Interviewer: How does a nanobody grip a helical surface where leucine, methionine and valine lie among charged and polar side chains? That is the problem posed by this bacterial ABM domain-containing protein.

The target sequence is: MAIKVLIKRRIPEGFIDPRFSSLIQKLRLMAAVREGYISGETLKRVDQPREYLVISTWRNADAWNAWRTCPERNEIQDQIDAMLGTQTEYGVYEHP

The starting nanobody is: EVQLVESGGGLVQPGRSLTLSCAASGFAVSEYAVGWYRQAPGKQRELVAAILDDLILYIDSVRGRFTISRDNAKNSIYLQMNSLRPEDTALYYCARLRDVFDQPRFFGYWGQGTQVTVSS

The two are predicted to dock like this:
Amino acid sequence: MAIKVLIKRRIPEGFIDPRFSSLIQKLRLMAAVREGYISGETLKRVDQPREYLVISTWRNADAWNAWRTCPERNEIQDQIDAMLGTQTEYGVYEHP
Amino acid sequence: EVQLVESGGGLVQPGRSLTLSCAASGFAVSEYAVGWYRQAPGKQRELVAAILDDLILYIDSVRGRFTISRDNAKNSIYLQMNSLRPEDTALYYCARLRDVFDQPRFFGYWGQGTQVTVSS
Repeated sequence: MAIKVLIKRRIPEGFIDPRFSSLIQKLRLMAAVREGYISGETLKRVDQPREYLVISTWRNADAWNAWRTCPERNEIQDQIDAMLGTQTEYGVYEHP
Repeated sequence: EVQLVESGGGLVQPGRSLTLSCAASGFAVSEYAVGWYRQAPGKQRELVAAILDDLILYIDSVRGRFTISRDNAKNSIYLQMNSLRPEDTALYYCARLRDVFDQPRFFGYWGQGTQVTVSS
């Protein structure tokens, strides 16, 4: 069954780096060509405006795990985490 | 007035080649993520290939057979499709991504599509 992966990132106060948007777009496109990718959307938390949530949908957990452990993905994700100074948080969810 | 107009589709035999073209207006193809999607009857639209800056991406089923390119001077995007198979039969759309916060499934701009049919 399809699963939802919630990805949470926090942007430091005063953060400015033009490479951030480009790295995020690259991850989105790389995910979009993966086997089992269905969709994704990015939300900004209203009461914590430096917090962003990505809700991505995958056909199954195996497809997500293959992407999550892909070396090319993690090279970009590591750059994002270093740039933000925090680690990205993940939650994998299924419909009850 | 963003417009994307696809052309170059047709009926071809397996193993043959086609080049799809997309004429873009209202934006510069060099400034946005652009790509090709396809939709076979009864199936969901799927990304086939994309360009963002120097990044070029393909789904596995077309890698090594299809080549995406762009011509900034003609403001056009191309998809060279070699070694075509019956499973490549679909309506092919040229598309532009919006900014980083747009949903992938909500590419802001699509063309009308050009039909590719691969059959014996």

Designer: At the outset, the binder's CDR2 lies against target Lys26, Leu29, Met30 and Val33, while CDR3 reaches target Ile24, Gln25, Arg28 and Tyr52. Numbering is sequential along each chain, not by an antibody scheme. All structures and binding outcomes here are computational estimates, and none has been measured.

Interviewer: Gain, loss or no change from D102Q?

Designer: No change is predicted, so the baseline stays. Neither side chain at this CDR3 position keeps contact with the target.

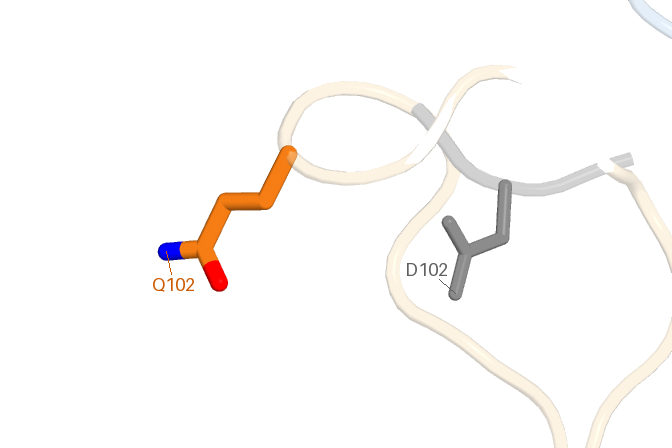
D102Q, with the old binder laid onto the new pose, the old side chain gray and the new orange; target residues, blue in other close-ups, are too distant to appear. Dashes in these pictures mark polar contacts in a single prediction; the text counts only contacts that most of the models share.

Interviewer: Tell me if L57Y compromises binding.

Designer: Yes, predicted binding suffers. In CDR2, Leu57 rests on target Leu29, Met30 and Val33, whereas the tyrosine candidate cannot be placed reliably. The ring may be too bulky for that patch.

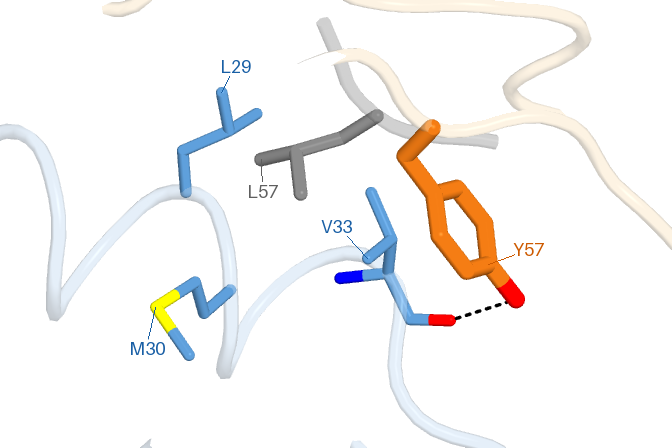
L57Y beside target Leu29, Met30 and Val33.

Interviewer: Do D99L and V100D together raise affinity?

Designer: Yes, computed affinity improves greatly, and this becomes the baseline. In CDR3, Asp99 only grazes the target, but Leu99 packs against target Gln25 and makes a backbone hydrogen bond to Arg28. Binder Asp100 trades valine's contacts with target Ser21 and Ile24 for a hydrogen bond to Gln25, keeping its backbone bond to Arg28. Swapping the polar and nonpolar positions seems to suit this surface, though neither change can take the credit alone.

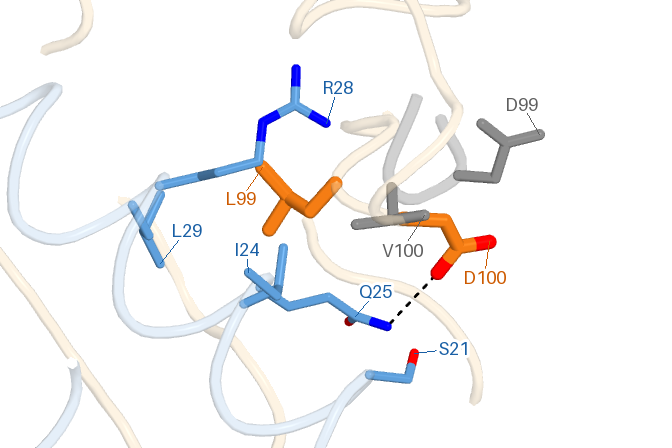
D99L and V100D among target Ser21, Ile24, Gln25, Arg28 and Leu29.

Interviewer: Does R105E with F106S leave binding better or worse than the baseline?

Designer: Neither; modelled binding is about equal, and the pair is not kept. Binder Arg105 forms a salt bridge with target Glu41, while Glu105 instead pairs with target Arg28 and hydrogen-bonds to Tyr37 and the Gly40 backbone. Binder Ser106 loses phenylalanine's packing against target Arg28, Leu29 and Ala32. The gains and losses may cancel.

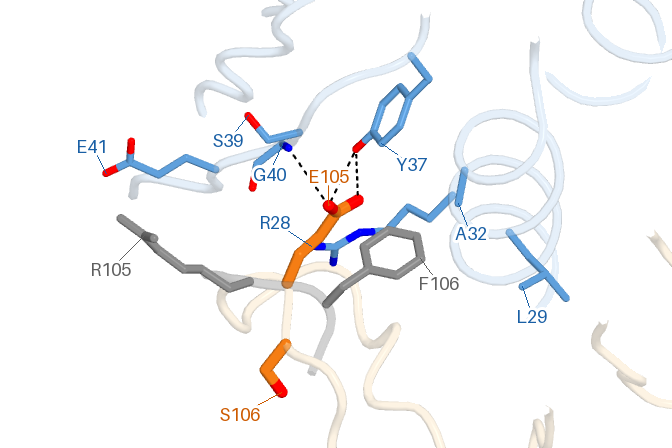
R105E and F106S near target Arg28, Ala32, Tyr37, Gly40 and Glu41.

Interviewer: I'm thinking about L52W with L97R. Worth it?

Designer: Probably not; binding is predicted to fall. In CDR2, Trp52 extends leucine's contact with target Gln25 to Ser22, Lys26 and Leu29, while binder position 97 stays marginal. However, binder Leu99 and Asp100 lose their hold on target Gln25, so the extra packing may come at CDR3's expense.

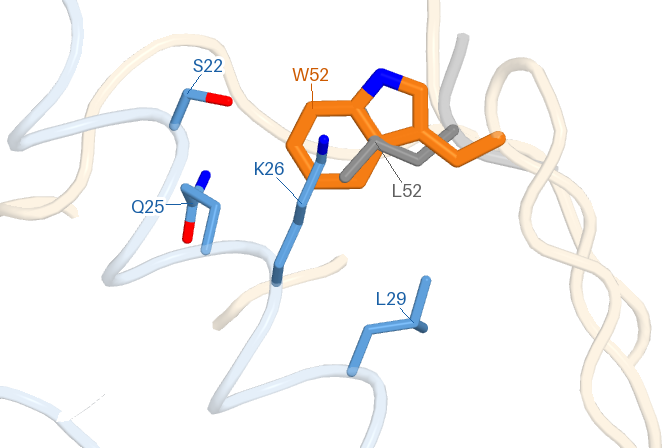
L52W against target Ser22, Gln25, Lys26 and Leu29.

Interviewer: Gain, loss or no change from L57V?

Designer: A predicted gain, and it joins the baseline. Valine covers the same target residues as leucine: Leu29, Met30 and Val33. Nearby, binder Asp54 gains a salt bridge to target Lys26, and binder Leu55 reaches target Met30. The shorter side chain may let CDR2 settle closer.

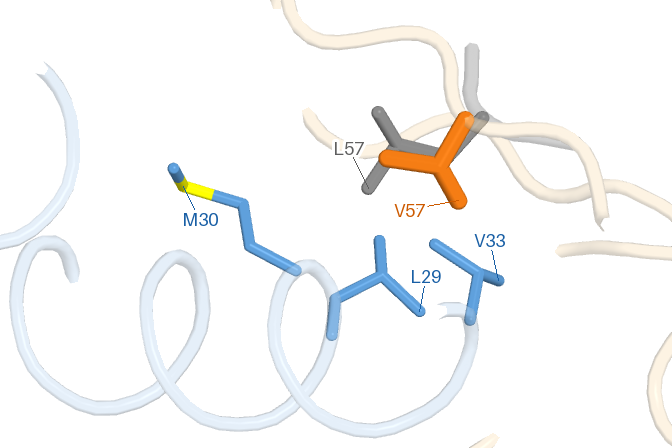
L57V beside target Leu29, Met30 and Val33.

Interviewer: Tell me if P104H compromises binding.

Designer: No, binding is expected to hold, though the baseline keeps proline. Both residues bond backbone to backbone with target Thr42. Histidine adds another hydrogen bond there and leans on target Glu41, but binder Arg105 loses its salt bridge, perhaps offsetting that.

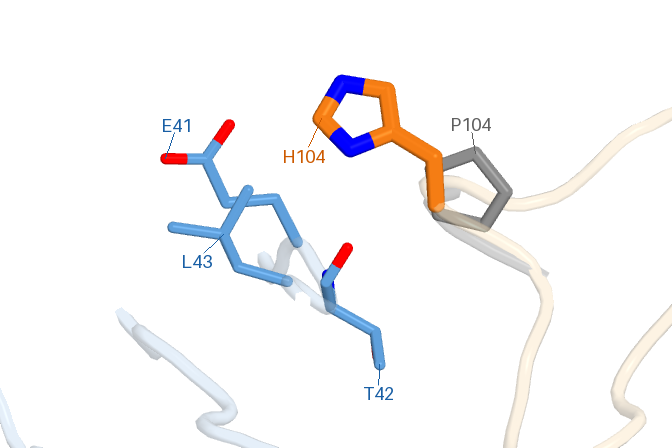
P104H alongside target Glu41, Thr42 and Leu43.

Interviewer: Is D53E with L97I a gain-of-affinity pair?

Designer: Yes, modelled affinity improves, and both carry forward. In CDR2, Asp53 hardly reaches target Ser22 and Lys26, whereas the longer glutamate hydrogen-bonds to the first and forms a salt bridge with the second. Binder Ile97, like leucine, only brushes target Leu29. Glutamate's reach is a plausible explanation, but this candidate does not separate the two changes.

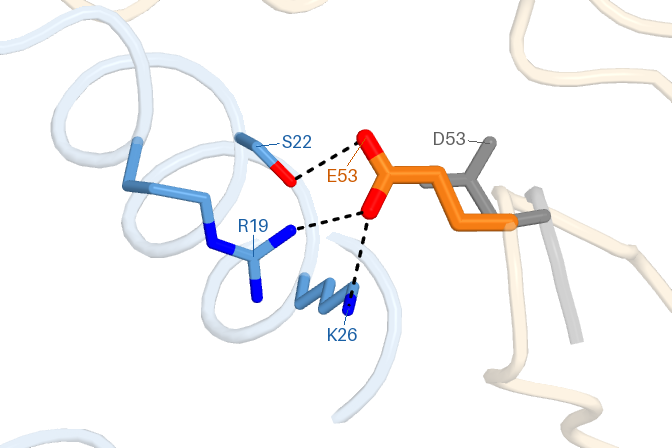
D53E near target Arg19, Ser22 and Lys26.

Interviewer: Does I97V leave binding better or worse?

Designer: Worse, by prediction. Both side chains merely skim target Leu29, so direct contact does not explain it. The binder shifts, and its Leu99 and Asp100 lose their backbone bonds to target Arg28, suggesting that position 97 helps support CDR3.

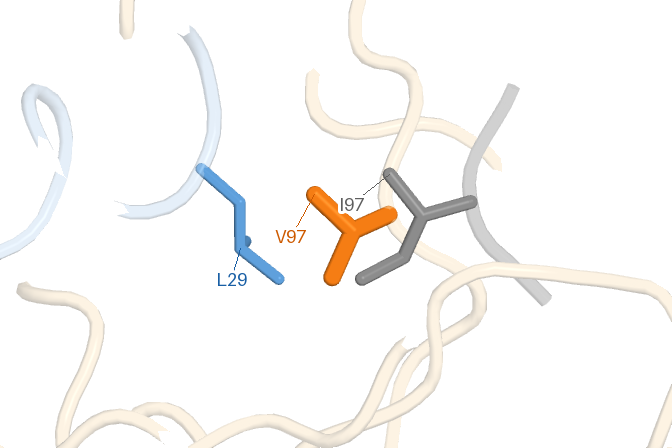
I97V near target Leu29.

Interviewer: How about L52N with V57W? Worth it?

Designer: Probably not; predicted binding falls sharply. In the baseline, Leu52 lies against target Gln25, Lys26 and Leu29, and Val57 against target Leu29, Met30 and Val33. This candidate has no dependable placement, so lost nonpolar contact at 52 and crowding at 57 are only possibilities.

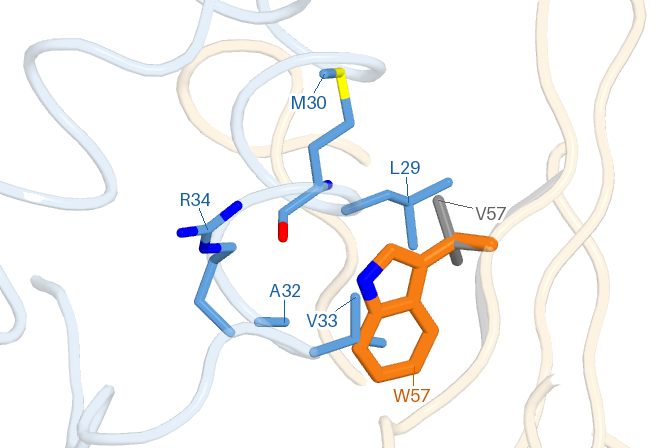
V57W, with the candidate laid onto the earlier pose, near target Leu29, Met30, Ala32, Val33 and Arg34.

Interviewer: Gain, loss or no change from L52F with L99Y?

Designer: No change is expected, so both leucines stay. Binder Phe52 keeps leucine's contacts and adds target Ser22. Binder Tyr99 still touches target Arg28, but gives up the backbone bond to it and the packing against Gln25 and Leu29. One change could be masking the other.

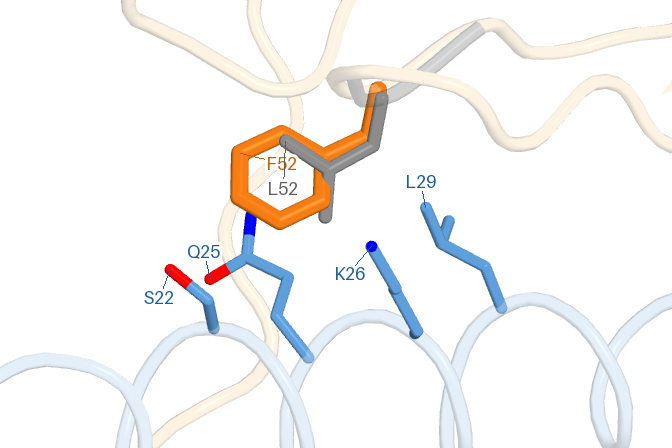
L52F against target Ser22, Gln25, Lys26 and Leu29.

Interviewer: Tell me if R105G compromises binding.

Designer: No, predicted binding is intact, and the baseline stands. Glycine gives up the salt bridge to target Glu41 and scarcely meets target Arg28 and Gly40, so that bridge appears dispensable.

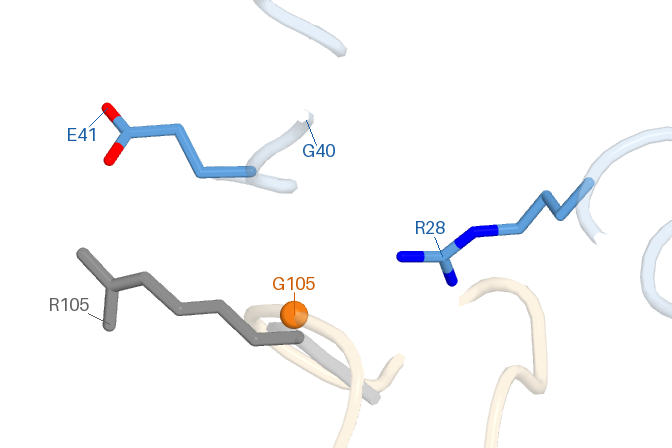
R105G near target Arg28, Gly40 and Glu41.

Interviewer: Is L52E a gain-of-affinity substitution?

Designer: No, it greatly reduces computed affinity. Glutamate still touches target Gln25 and Leu29 but loses Lys26, despite their opposite charges. The pose moves, and binder Leu99 loses its packing against target Gln25 and its bond to Arg28. Putting a charge against the nonpolar parts of this helix is probably costly.

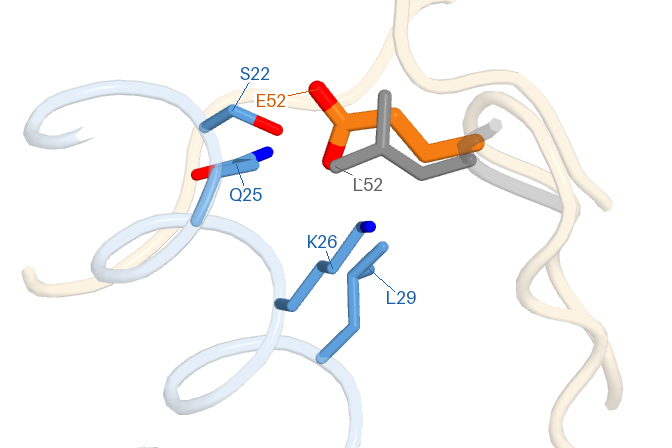
L52E against target Ser22, Gln25, Lys26 and Leu29.

Interviewer: Does V57K leave binding better or worse than the baseline?

Designer: Far worse, as modelled. Lysine keeps target Met30 and Val33 and even forms a salt bridge with target Glu72, but loses Leu29. The ion pair apparently cannot replace a compact hydrophobic fit.

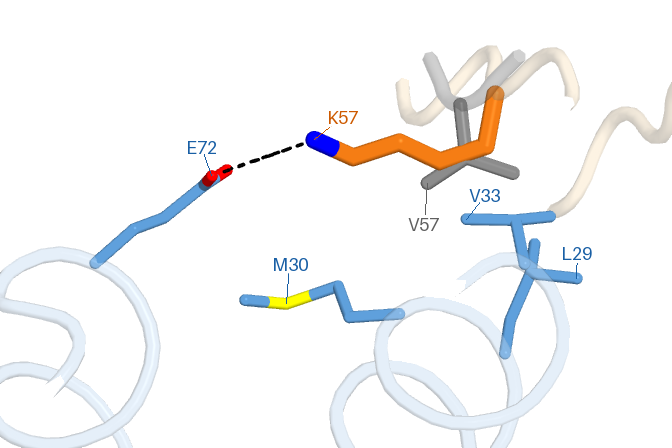
V57K with target Leu29, Met30, Val33 and Glu72.

Interviewer: I'm considering L52R with Y58F. Worth it?

Designer: Probably not; a large drop in binding is predicted. Binder Arg52 retains only target Gln25 of leucine's three partners, while either ring at binder position 58 just grazes target Val33. A penalty for charge at 52 would agree with L52E, although arginine is not isolated here.

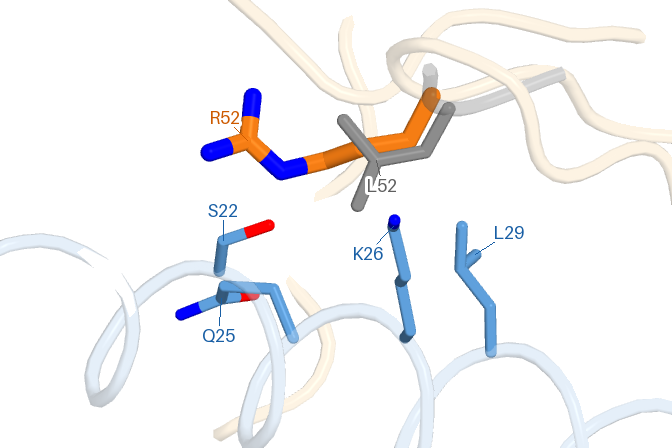
L52R against target Ser22, Gln25, Lys26 and Leu29.

Interviewer: Gain, loss or no change from F101W with F106P?

Designer: No change is predicted, and neither is kept. Binder Trp101 retains phenylalanine's contacts with target Phe20, Ile24 and Tyr52, adding Ile11 and Ser21. Binder Pro106 loses the packing against target Arg28 and Ala32, which may offset the larger ring.

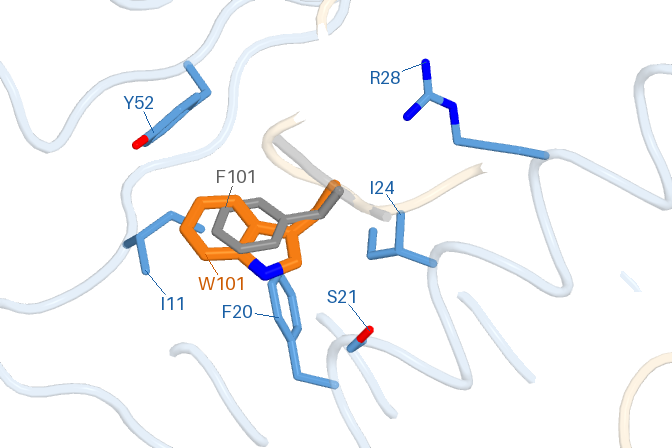
F101W among target Ile11, Phe20, Ser21, Ile24 and Tyr52.

Interviewer: Tell me if Y58K compromises binding.

Designer: No, modelled binding is about the same, and tyrosine stays. Either side chain makes only glancing contact with target Val33, which probably explains the tolerance.

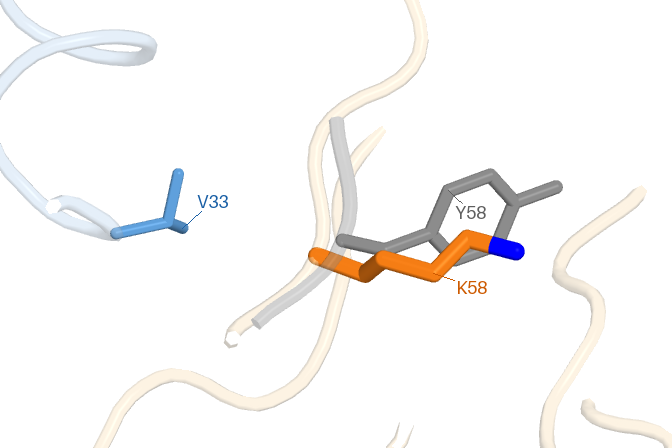
Y58K near target Val33.

Interviewer: Which candidate ranks best overall?

Designer: The one carrying D53E, L57V, L97I, D99L and V100D, with a confidently modelled interface and far better predicted binding than the start.

Its sequence is: EVQLVESGGGLVQPGRSLTLSCAASGFAVSEYAVGWYRQAPGKQRELVAAILEDLIVYIDSVRGRFTISRDNAKNSIYLQMNSLRPEDTALYYCARIRLDFDQPRFFGYWGQGTQVTVSS

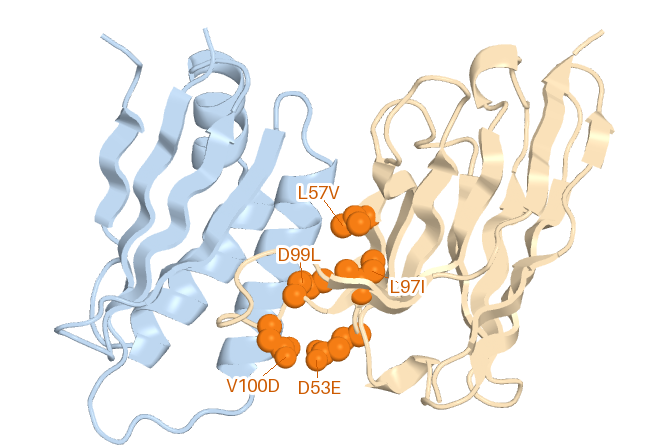
The whole final complex, with the target pale blue, the binder pale orange and side chains that differ from the start as orange spheres.

Interviewer: What does this target want from a binder?

Designer: The predictions favor a hydrophobic CDR2 face over target Leu29, Met30 and Val33, with compact valine at binder position 57 and leucine at 52, accompanied by Leu55 and Ile59. At its edge, acidic binder residues Glu53 and Asp54 meet target Lys26.

In CDR3, they favor Leu99 and Asp100 together against target Gln25 and Arg28, and isoleucine over valine at 97. An aromatic ring at binder position 101 covers target Phe20, Ile24 and Tyr52, while binder positions 58, 102, 104 and 105 tolerate the changes tried.

They disfavor charge at binder position 52 or 57, large rings at 57, and extra contacts that come at the cost of the existing hold on the helix.